# Side-chain replacements in a minibinder against flagellar protein FlgN

The target is the Streptomyces flagellar protein FlgN, or possibly one domain of it: MDPSTVASLAGSALVAAMATDAWQQARDAVTALWRRDHPDRAEAMEGELTAARTLLLRDDSAAAAATLTQLWQFRLQELLLSDERRTEALTRELHRVAQELARDIAQTAQPGIGSVSMNARATDGGRVYQSAGDMRITER

The starting binder has 69 residues: MSKKEEKFFKKQLKLYKKQLKEKSKKLPKEIKYFLSGGDAKAEYNIQFIKTLIKLINLYFKTIEELKNQ

Structure prediction before any mutation:
Amino acid sequence: MDPSTVASLAGSALVAAMATDAWQQARDAVTALWRRDHPDRAEAMEGELTAARTLLLRDDSAAAAATLTQLWQFRLQELLLSDERRTEALTRELHRVAQELARDIAQTAQPGIGSVSMNARATDGGRVYQSAGDMRITER
Amino acid sequence: MSKKEEKFFKKQLKLYKKQLKEKSKKLPKEIKYFLSGGDAKAEYNIQFIKTLIKLINLYFKTIEELKNQ
């Protein structure tokens, strides 16, 4: 799966997790991607994620969720493309993280409230990212 | 409670403003390249800039709310 598609999936899952019991696992899993290759940025990324969640909890509008989703899709895409030698491995790892987050969110969702609201917000965020997919074509 | 949060948000706001300035400086060259038949890097960065502007506005709003509380 290409990096921009995986970054889109992961960014949507990450923001959806912010309002669930899976938040700390999501933050830790995503921040860990920076720790191996960019340890100097990992603490800053954790801080930025914590701020994003605090902001979303104060402003739970669809517009705020969509904006945060777009930001984290960009952040994750920048990470995946930061070193061409690492892109394939990081993309596979982020895809696994995104799948784990989606499962964790589904397990913690409340029927009728959490599931409907999280699905609408996550889907909204993912659709906004369509143009980013043209930016980089890595077929090797 | 809110003093620590306000300081935290102001720090993040500075980072987003810096990022917006950096991307904005690169954009004219990226647009020229796109118009010459180059890649879509300009379109990607325009969307990123729009996201940063929306995010900066959200942080301004939150900081102002914390100041008034």

The site is an almost wholly helical surface of the target, running from G47 to E78. Target A51, L55, A64, L68, L71 and F74 supply nonpolar surface, while E48, R58, D59, R75 and E78 supply charge. The binder meets this surface with two helices.

All structures and binding outcomes here are computed predictions, and none has been measured in an experiment. Each variant is compared with the parent sequence, the best design up to that point, and its replacements are carried forward only if it improves on that parent.

## 1. F8->M

According to the prediction, the F8->M variant binds the target far worse than the parent sequence. F8, in the binder's first helix, rests against target T50 and A51. Methionine finds no lasting contact, and the binder settles in a different orientation. The broad, rigid ring probably covers these small residues in a way that a flexible chain cannot.

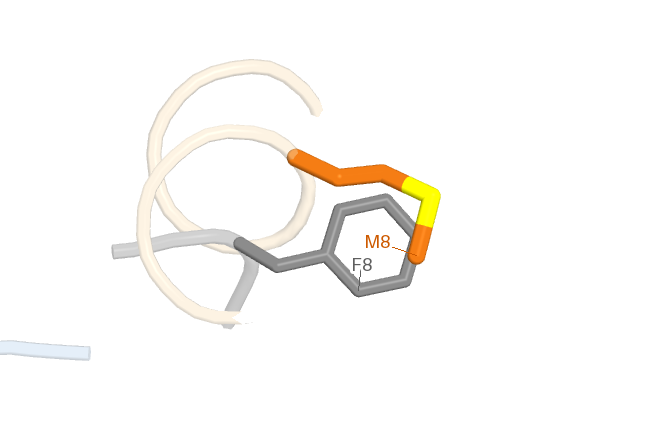
F8->M with the old binder laid onto the new pose, the old side chain gray and the new one orange; target residues, blue in close-ups, are here too distant to draw. Throughout, dashed lines are the polar contacts of just the one model drawn; only those that persist from model to model count as bonds in the text.

## 2. Y16->F

The Y16->F variant gives a loss of predicted affinity. In the first helix, binder Y16 touches target E48 and L71 and forms a hydrogen bond with E48. Phenylalanine, which lacks only the hydroxyl, keeps L71 and loses E48. A likely cost is that a bulky ring remains near the carboxylate without offering it a polar partner.

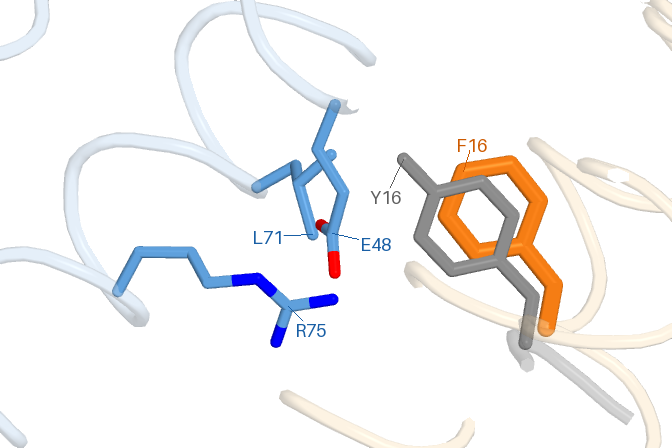
Y16->F beside target E48, L71 and R75.

## 3. Y44->R

Taken alone, the Y44->R variant may well bind less tightly than the parent sequence, as modelled. Arginine at this second-helix position still meets target F74 and Q77, as tyrosine does. Elsewhere, however, target E78 loses its salt bridge with binder K23 and its contact with binder F48. The new positive charge may disturb the arrangement around this acidic residue.

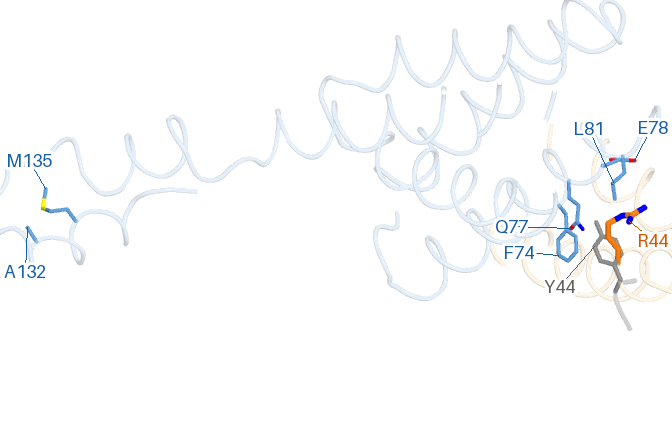
Y44->R with nearby target residues, including F74, Q77 and E78.

## 4. F8->W and L55->N

In the computed complex, F8->W with L55->N is a strongly affinity-reducing change. In the parent, binder F8 covers target T50 and A51, and binder L55, in the second helix, lies against target T67 and L71. The variant cannot be placed reliably on the target. Tryptophan may be too large, or asparagine too polar for its surroundings, but the two effects cannot be separated.

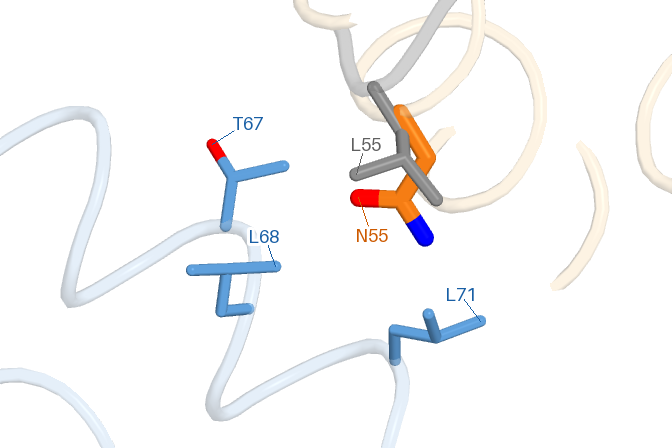
Binder L55->N, laid onto the parent's pose, with target T67, L68 and L71.

## 5. F9->I and Y16->I

The variant with F9->I and Y16->I is predicted to bind far worse than the parent sequence. Binder F9 normally meets target T54 and L55, and binder Y16 meets target E48 and L71; with both replaced, no dependable complex emerges. Isoleucine branches at its beta carbon, putting bulk next to the backbone, which may suit the first helix poorly at either position.

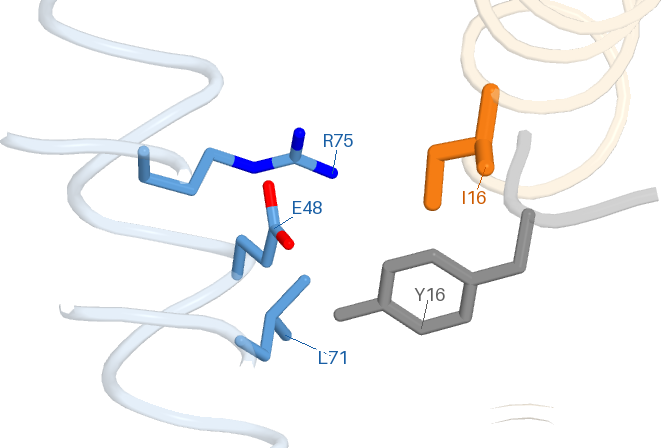
Y16->I, laid onto the parent's pose, with target E48, L71 and R75.

## 6. L52->T

The L52->T variant brings a loss of predicted affinity. Binder L52, in the second helix, only grazes target L71, and threonine makes no consistent contact. Binder F9 gains target R58 and binder T62 gains target L55, while binder F48 loses target E78. These scattered shifts suggest that the leucine helps position the helices despite its small share of the interface.

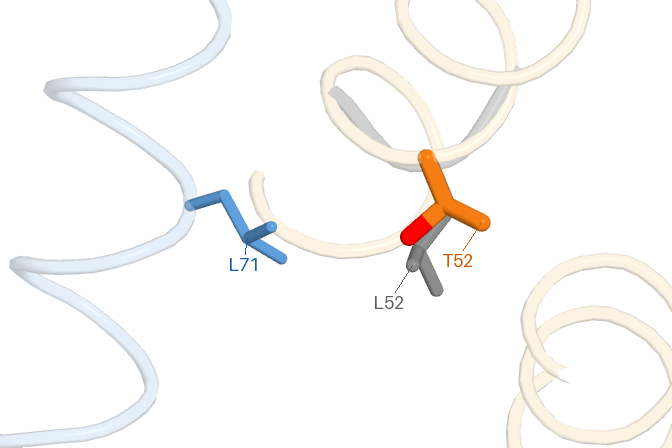
L52->T beside target L71.

## 7. F9->L

On its own, the F9->L variant is expected to bind more tightly than the parent sequence. In the first helix, phenylalanine contacts target T54 and L55, whereas leucine contacts target A51 and T54. Binder Y59 now reaches A51 as well. The smaller side chain, still nonpolar and well suited to a helix, may let both helices settle around this alanine. F9->L joins the parent sequence.

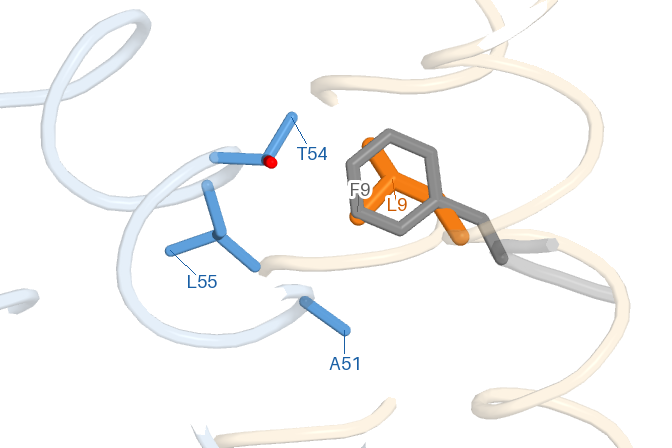
F9->L among target A51, T54 and L55.

## 8. E5->D and Q69->F

For the modelled complex, E5->D with Q69->F is an affinity-reducing change. Aspartate in the first helix preserves glutamate's contact with target T54 and its salt bridge to target R58. The binder's terminal Q69 brushes R58, while phenylalanine finds no regular partner. Binder Y59 even gains a hydrogen bond to the backbone of target A52, so the contacts do not readily explain the loss.

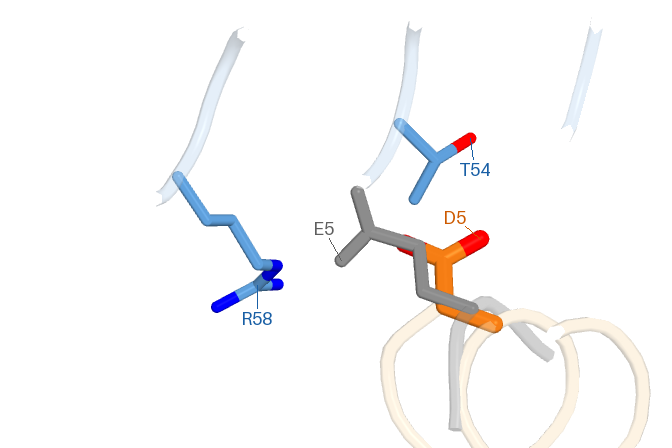
E5->D beside target T54 and R58.

## 9. F48->A and L55->M

According to the prediction, the variant with F48->A and L55->M binds far worse than the parent sequence. Both positions lie in the second helix. Binder F48 spans target F74 and E78, but alanine reaches only F74. Methionine keeps leucine's contacts with target T67 and L71 and adds L68. Removing the ring seems the likelier cause, although neither replacement is tested alone.

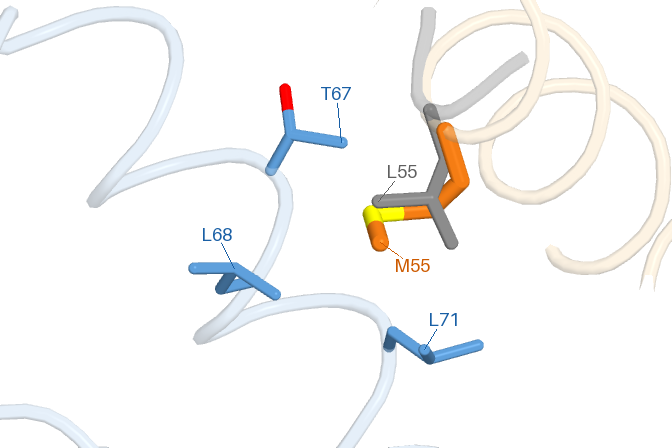
Binder L55->M among target T67, L68 and L71.

## 10. E5->K

The E5->K variant gives a large loss of predicted affinity. Near the start of the first helix, binder E5 leans on target T54 and pairs with the positive charge of target R58. With lysine there, the binder has no well-defined place on the target. The charge reversal presumably turns an attraction into a repulsion.

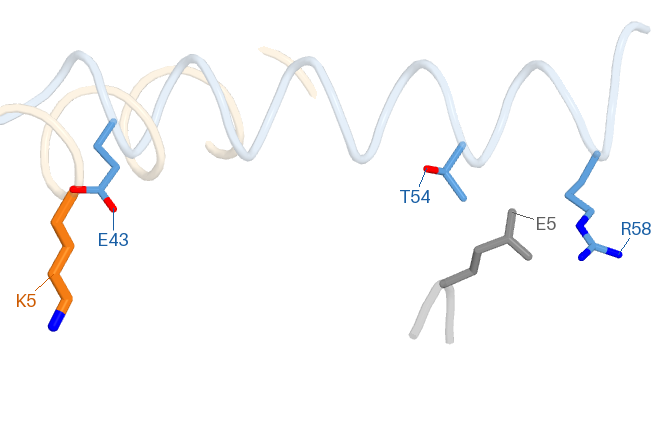
E5->K, laid onto the parent's pose, with target E43, T54 and R58.

## 11. L9->P

Taken alone, the L9->P variant is expected to bind far less tightly than the parent sequence. Binder L9 sits against target A51 and T54, and the proline variant yields no credible bound structure. Proline has no backbone amide hydrogen to contribute to a helix, so it probably distorts the segment that also presents binder E5 and F8.

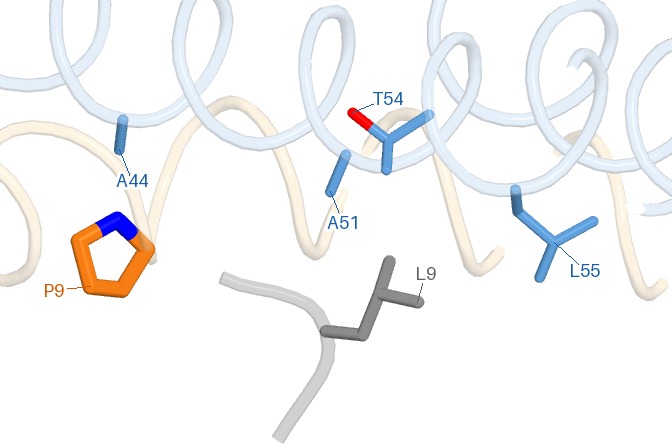
L9->P, laid onto the parent's pose, with target A44, A51, T54 and L55.

## 12. L9->I

In the predicted complex, L9->I is an affinity-reducing change. Isoleucine touches target A51 and T54 just as leucine does, but binder Q12, a turn along the helix, loses contact with target E48. The two side chains are isomers, which points to shape: a branch beside the backbone may fit less comfortably than one farther out.

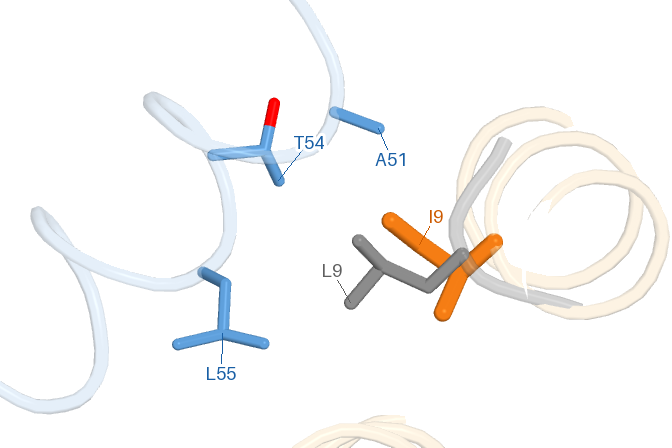
L9->I among target A51, T54 and L55.

## 13. Y16->V

The Y16->V variant is predicted to bind far worse than the parent sequence. Tyrosine reaches from the first helix to target E48 and L71, whereas the valine variant's placement is too uncertain for contacts to be read. Valine is short and beta-branched, so it may both leave a gap and weaken the helix.

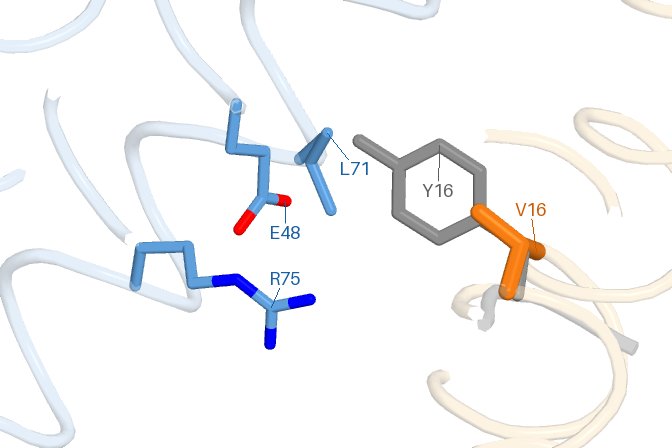
Y16->V, laid onto the parent's pose, with target E48, L71 and R75.

## 14. F48->D

The F48->D variant shows a steep loss of predicted affinity. Aspartate still touches target F74, but it puts a negative charge near target E78, where the ring previously rested. Binder Y59 also loses target A51. Repulsion between the carboxylates and the loss of nonpolar surface probably both contribute.

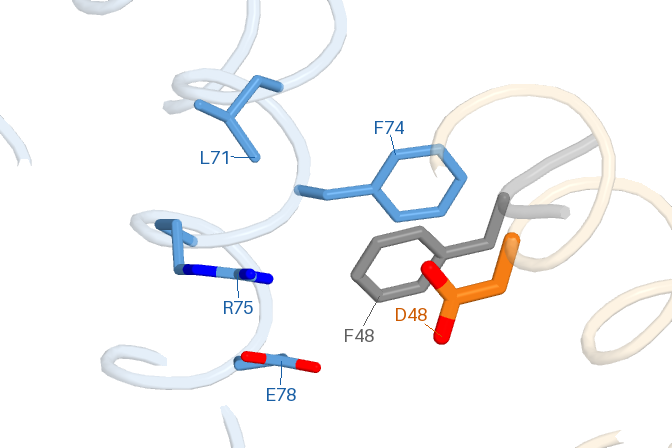
F48->D among target L71, F74, R75 and E78.

## 15. Q19->A

By itself, the Q19->A variant may well bind far less tightly than the parent sequence, according to the model. Binder Q19 extends from the first helix to form a hydrogen bond with target R75. Alanine's side chain cannot do this, and no reliable complex is found. This polar link appears to help fix the binder's position.

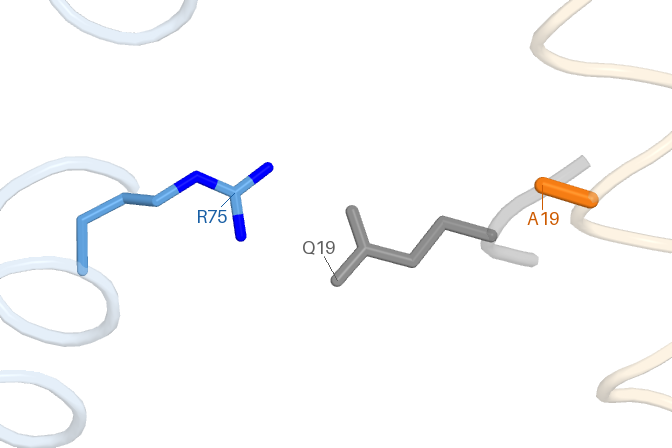
Q19->A, laid onto the parent's pose, with target R75.

## 16. Y16->L and K54->N

In the computed complex, Y16->L with K54->N is an affinity-enhancing change. Both new residues have little direct contact with the target. Leucine gives up tyrosine's hydrogen bond to target E48 and its contact with L71, and only skims E48 and R75. In the second helix, asparagine just grazes target T67, against which lysine lay.

The surrounding contacts reorganize. Binder Q19 gains a hydrogen bond to target E48, binder L9 reaches target L55, and binder Q12 shifts from target E48 to G47. Meanwhile, binder T51 loses its hydrogen bond to target Q70, and binder L55 leaves target T67. One reading is that leucine supports the helix while making room for Q19 to take over as the partner of E48. Neither replacement is isolated, so the credit belongs to the pair, and both join the parent sequence.

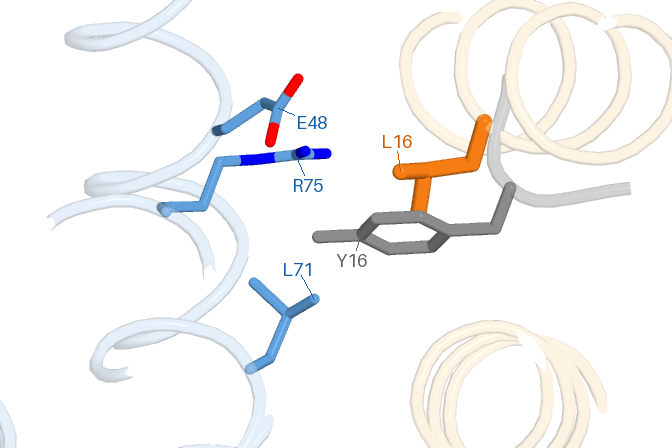
Y16->L beside target E48, L71 and R75.

## 17. E5->K and F48->S

According to the prediction, the variant with E5->K and F48->S binds far worse than the parent sequence. It has no trustworthy bound arrangement. Lysine cannot reproduce the salt bridge from binder E5 to target R58, and serine lacks the ring that covers target F74 and E78. E5->K is already very damaging alone in variant 10, so serine's share is unknown.

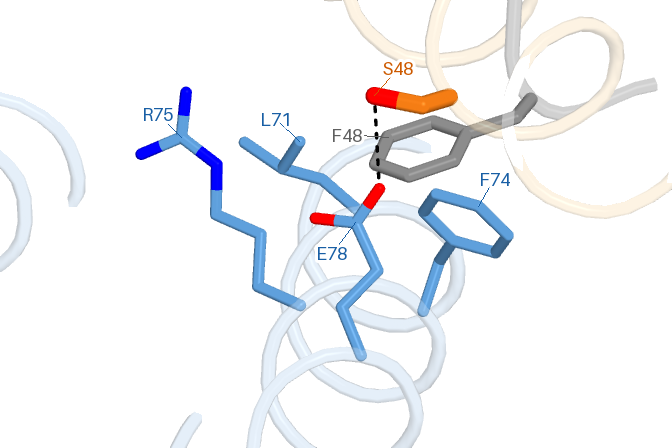
F48->S with target L71, F74, R75 and E78.

## 18. F8->V and E65->D

The variant with F8->V and E65->D gives a large loss of predicted affinity. In the current parent, binder F8 covers target G47, T50 and A51, while binder E65, late in the second helix, scarcely reaches target R58. The variant's position on the target is unresolved. Loss of the ring is the more plausible cause, in keeping with variant 1, though E65->D may contribute.

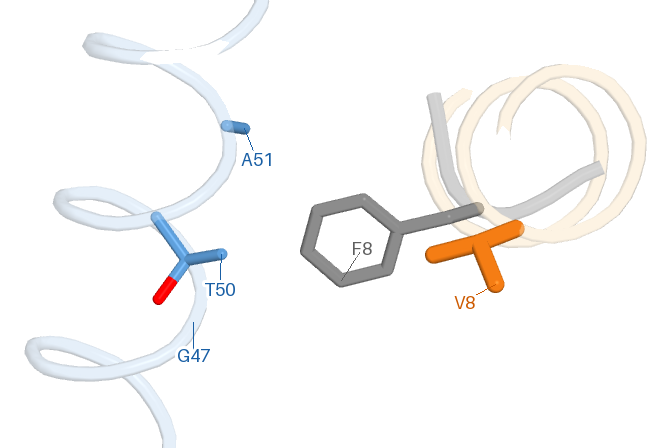
F8->V, laid onto the parent's pose, with target G47, T50 and A51.

## 19. Y44->K and F48->K

Taken together, Y44->K and F48->K are expected to make binding far weaker than in the parent sequence. The parent's rings, a turn apart in the second helix, share target F74, with Y44 also meeting target Q77 and F48 meeting target E78. The lysine variant gives no convincing complex. Any attraction to E78 apparently fails to make up for the missing aromatic surface.

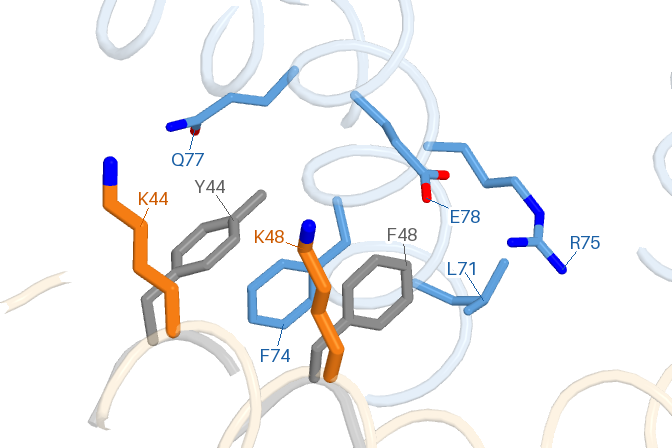
Y44->K and F48->K, laid onto the parent's pose, with target L71, F74, R75, Q77 and E78.

## The resulting design and what the target favors

The best design is variant 16, which carries F9->L, Y16->L and K54->N. Its interface is modelled with confidence, and it is predicted to bind better than the starting binder.

Its sequence is: MSKKEEKFLKKQLKLLKKQLKEKSKKLPKEIKYFLSGGDAKAEYNIQFIKTLINLINLYFKTIEELKNQ

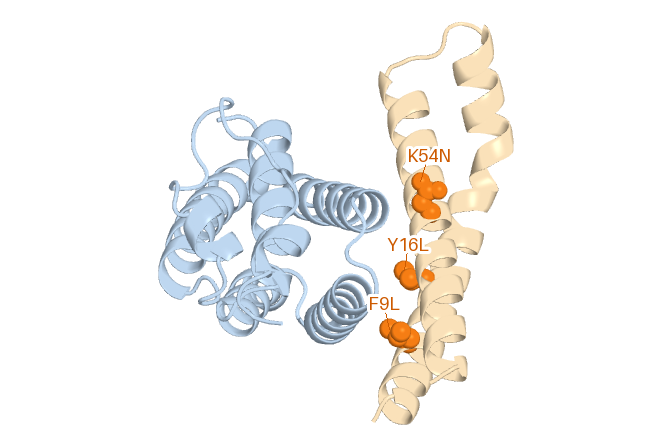
The final complex, with the target pale blue, the binder pale orange and the side chains that differ from the start as orange spheres.

The predictions favor aromatic cover on both helices: binder F8 over the small target residues G47, T50 and A51, and binder Y44 and F48 around target F74. At binder position 9, leucine is preferred to phenylalanine, isoleucine or proline for the surface formed by target A51, T54 and L55. At position 52, near target L71, leucine is preferred to threonine.

They also favor complementary polar groups: an acidic side chain at binder position 5 facing target R58, and glutamine at position 19 to form hydrogen bonds with target E48 and R75. Position 16 takes tyrosine or, with a better result when paired with N54, leucine. Salt bridges from binder K23 to target E78 and from binder K61 to target D59 appear in both the starting and final models, although neither lysine is varied.

The predictions disfavor like charges beside target R58 or E78, removal of the rings at binder positions 8, 44 and 48, proline within the first helix, and beta-branched side chains at positions 9 and 16.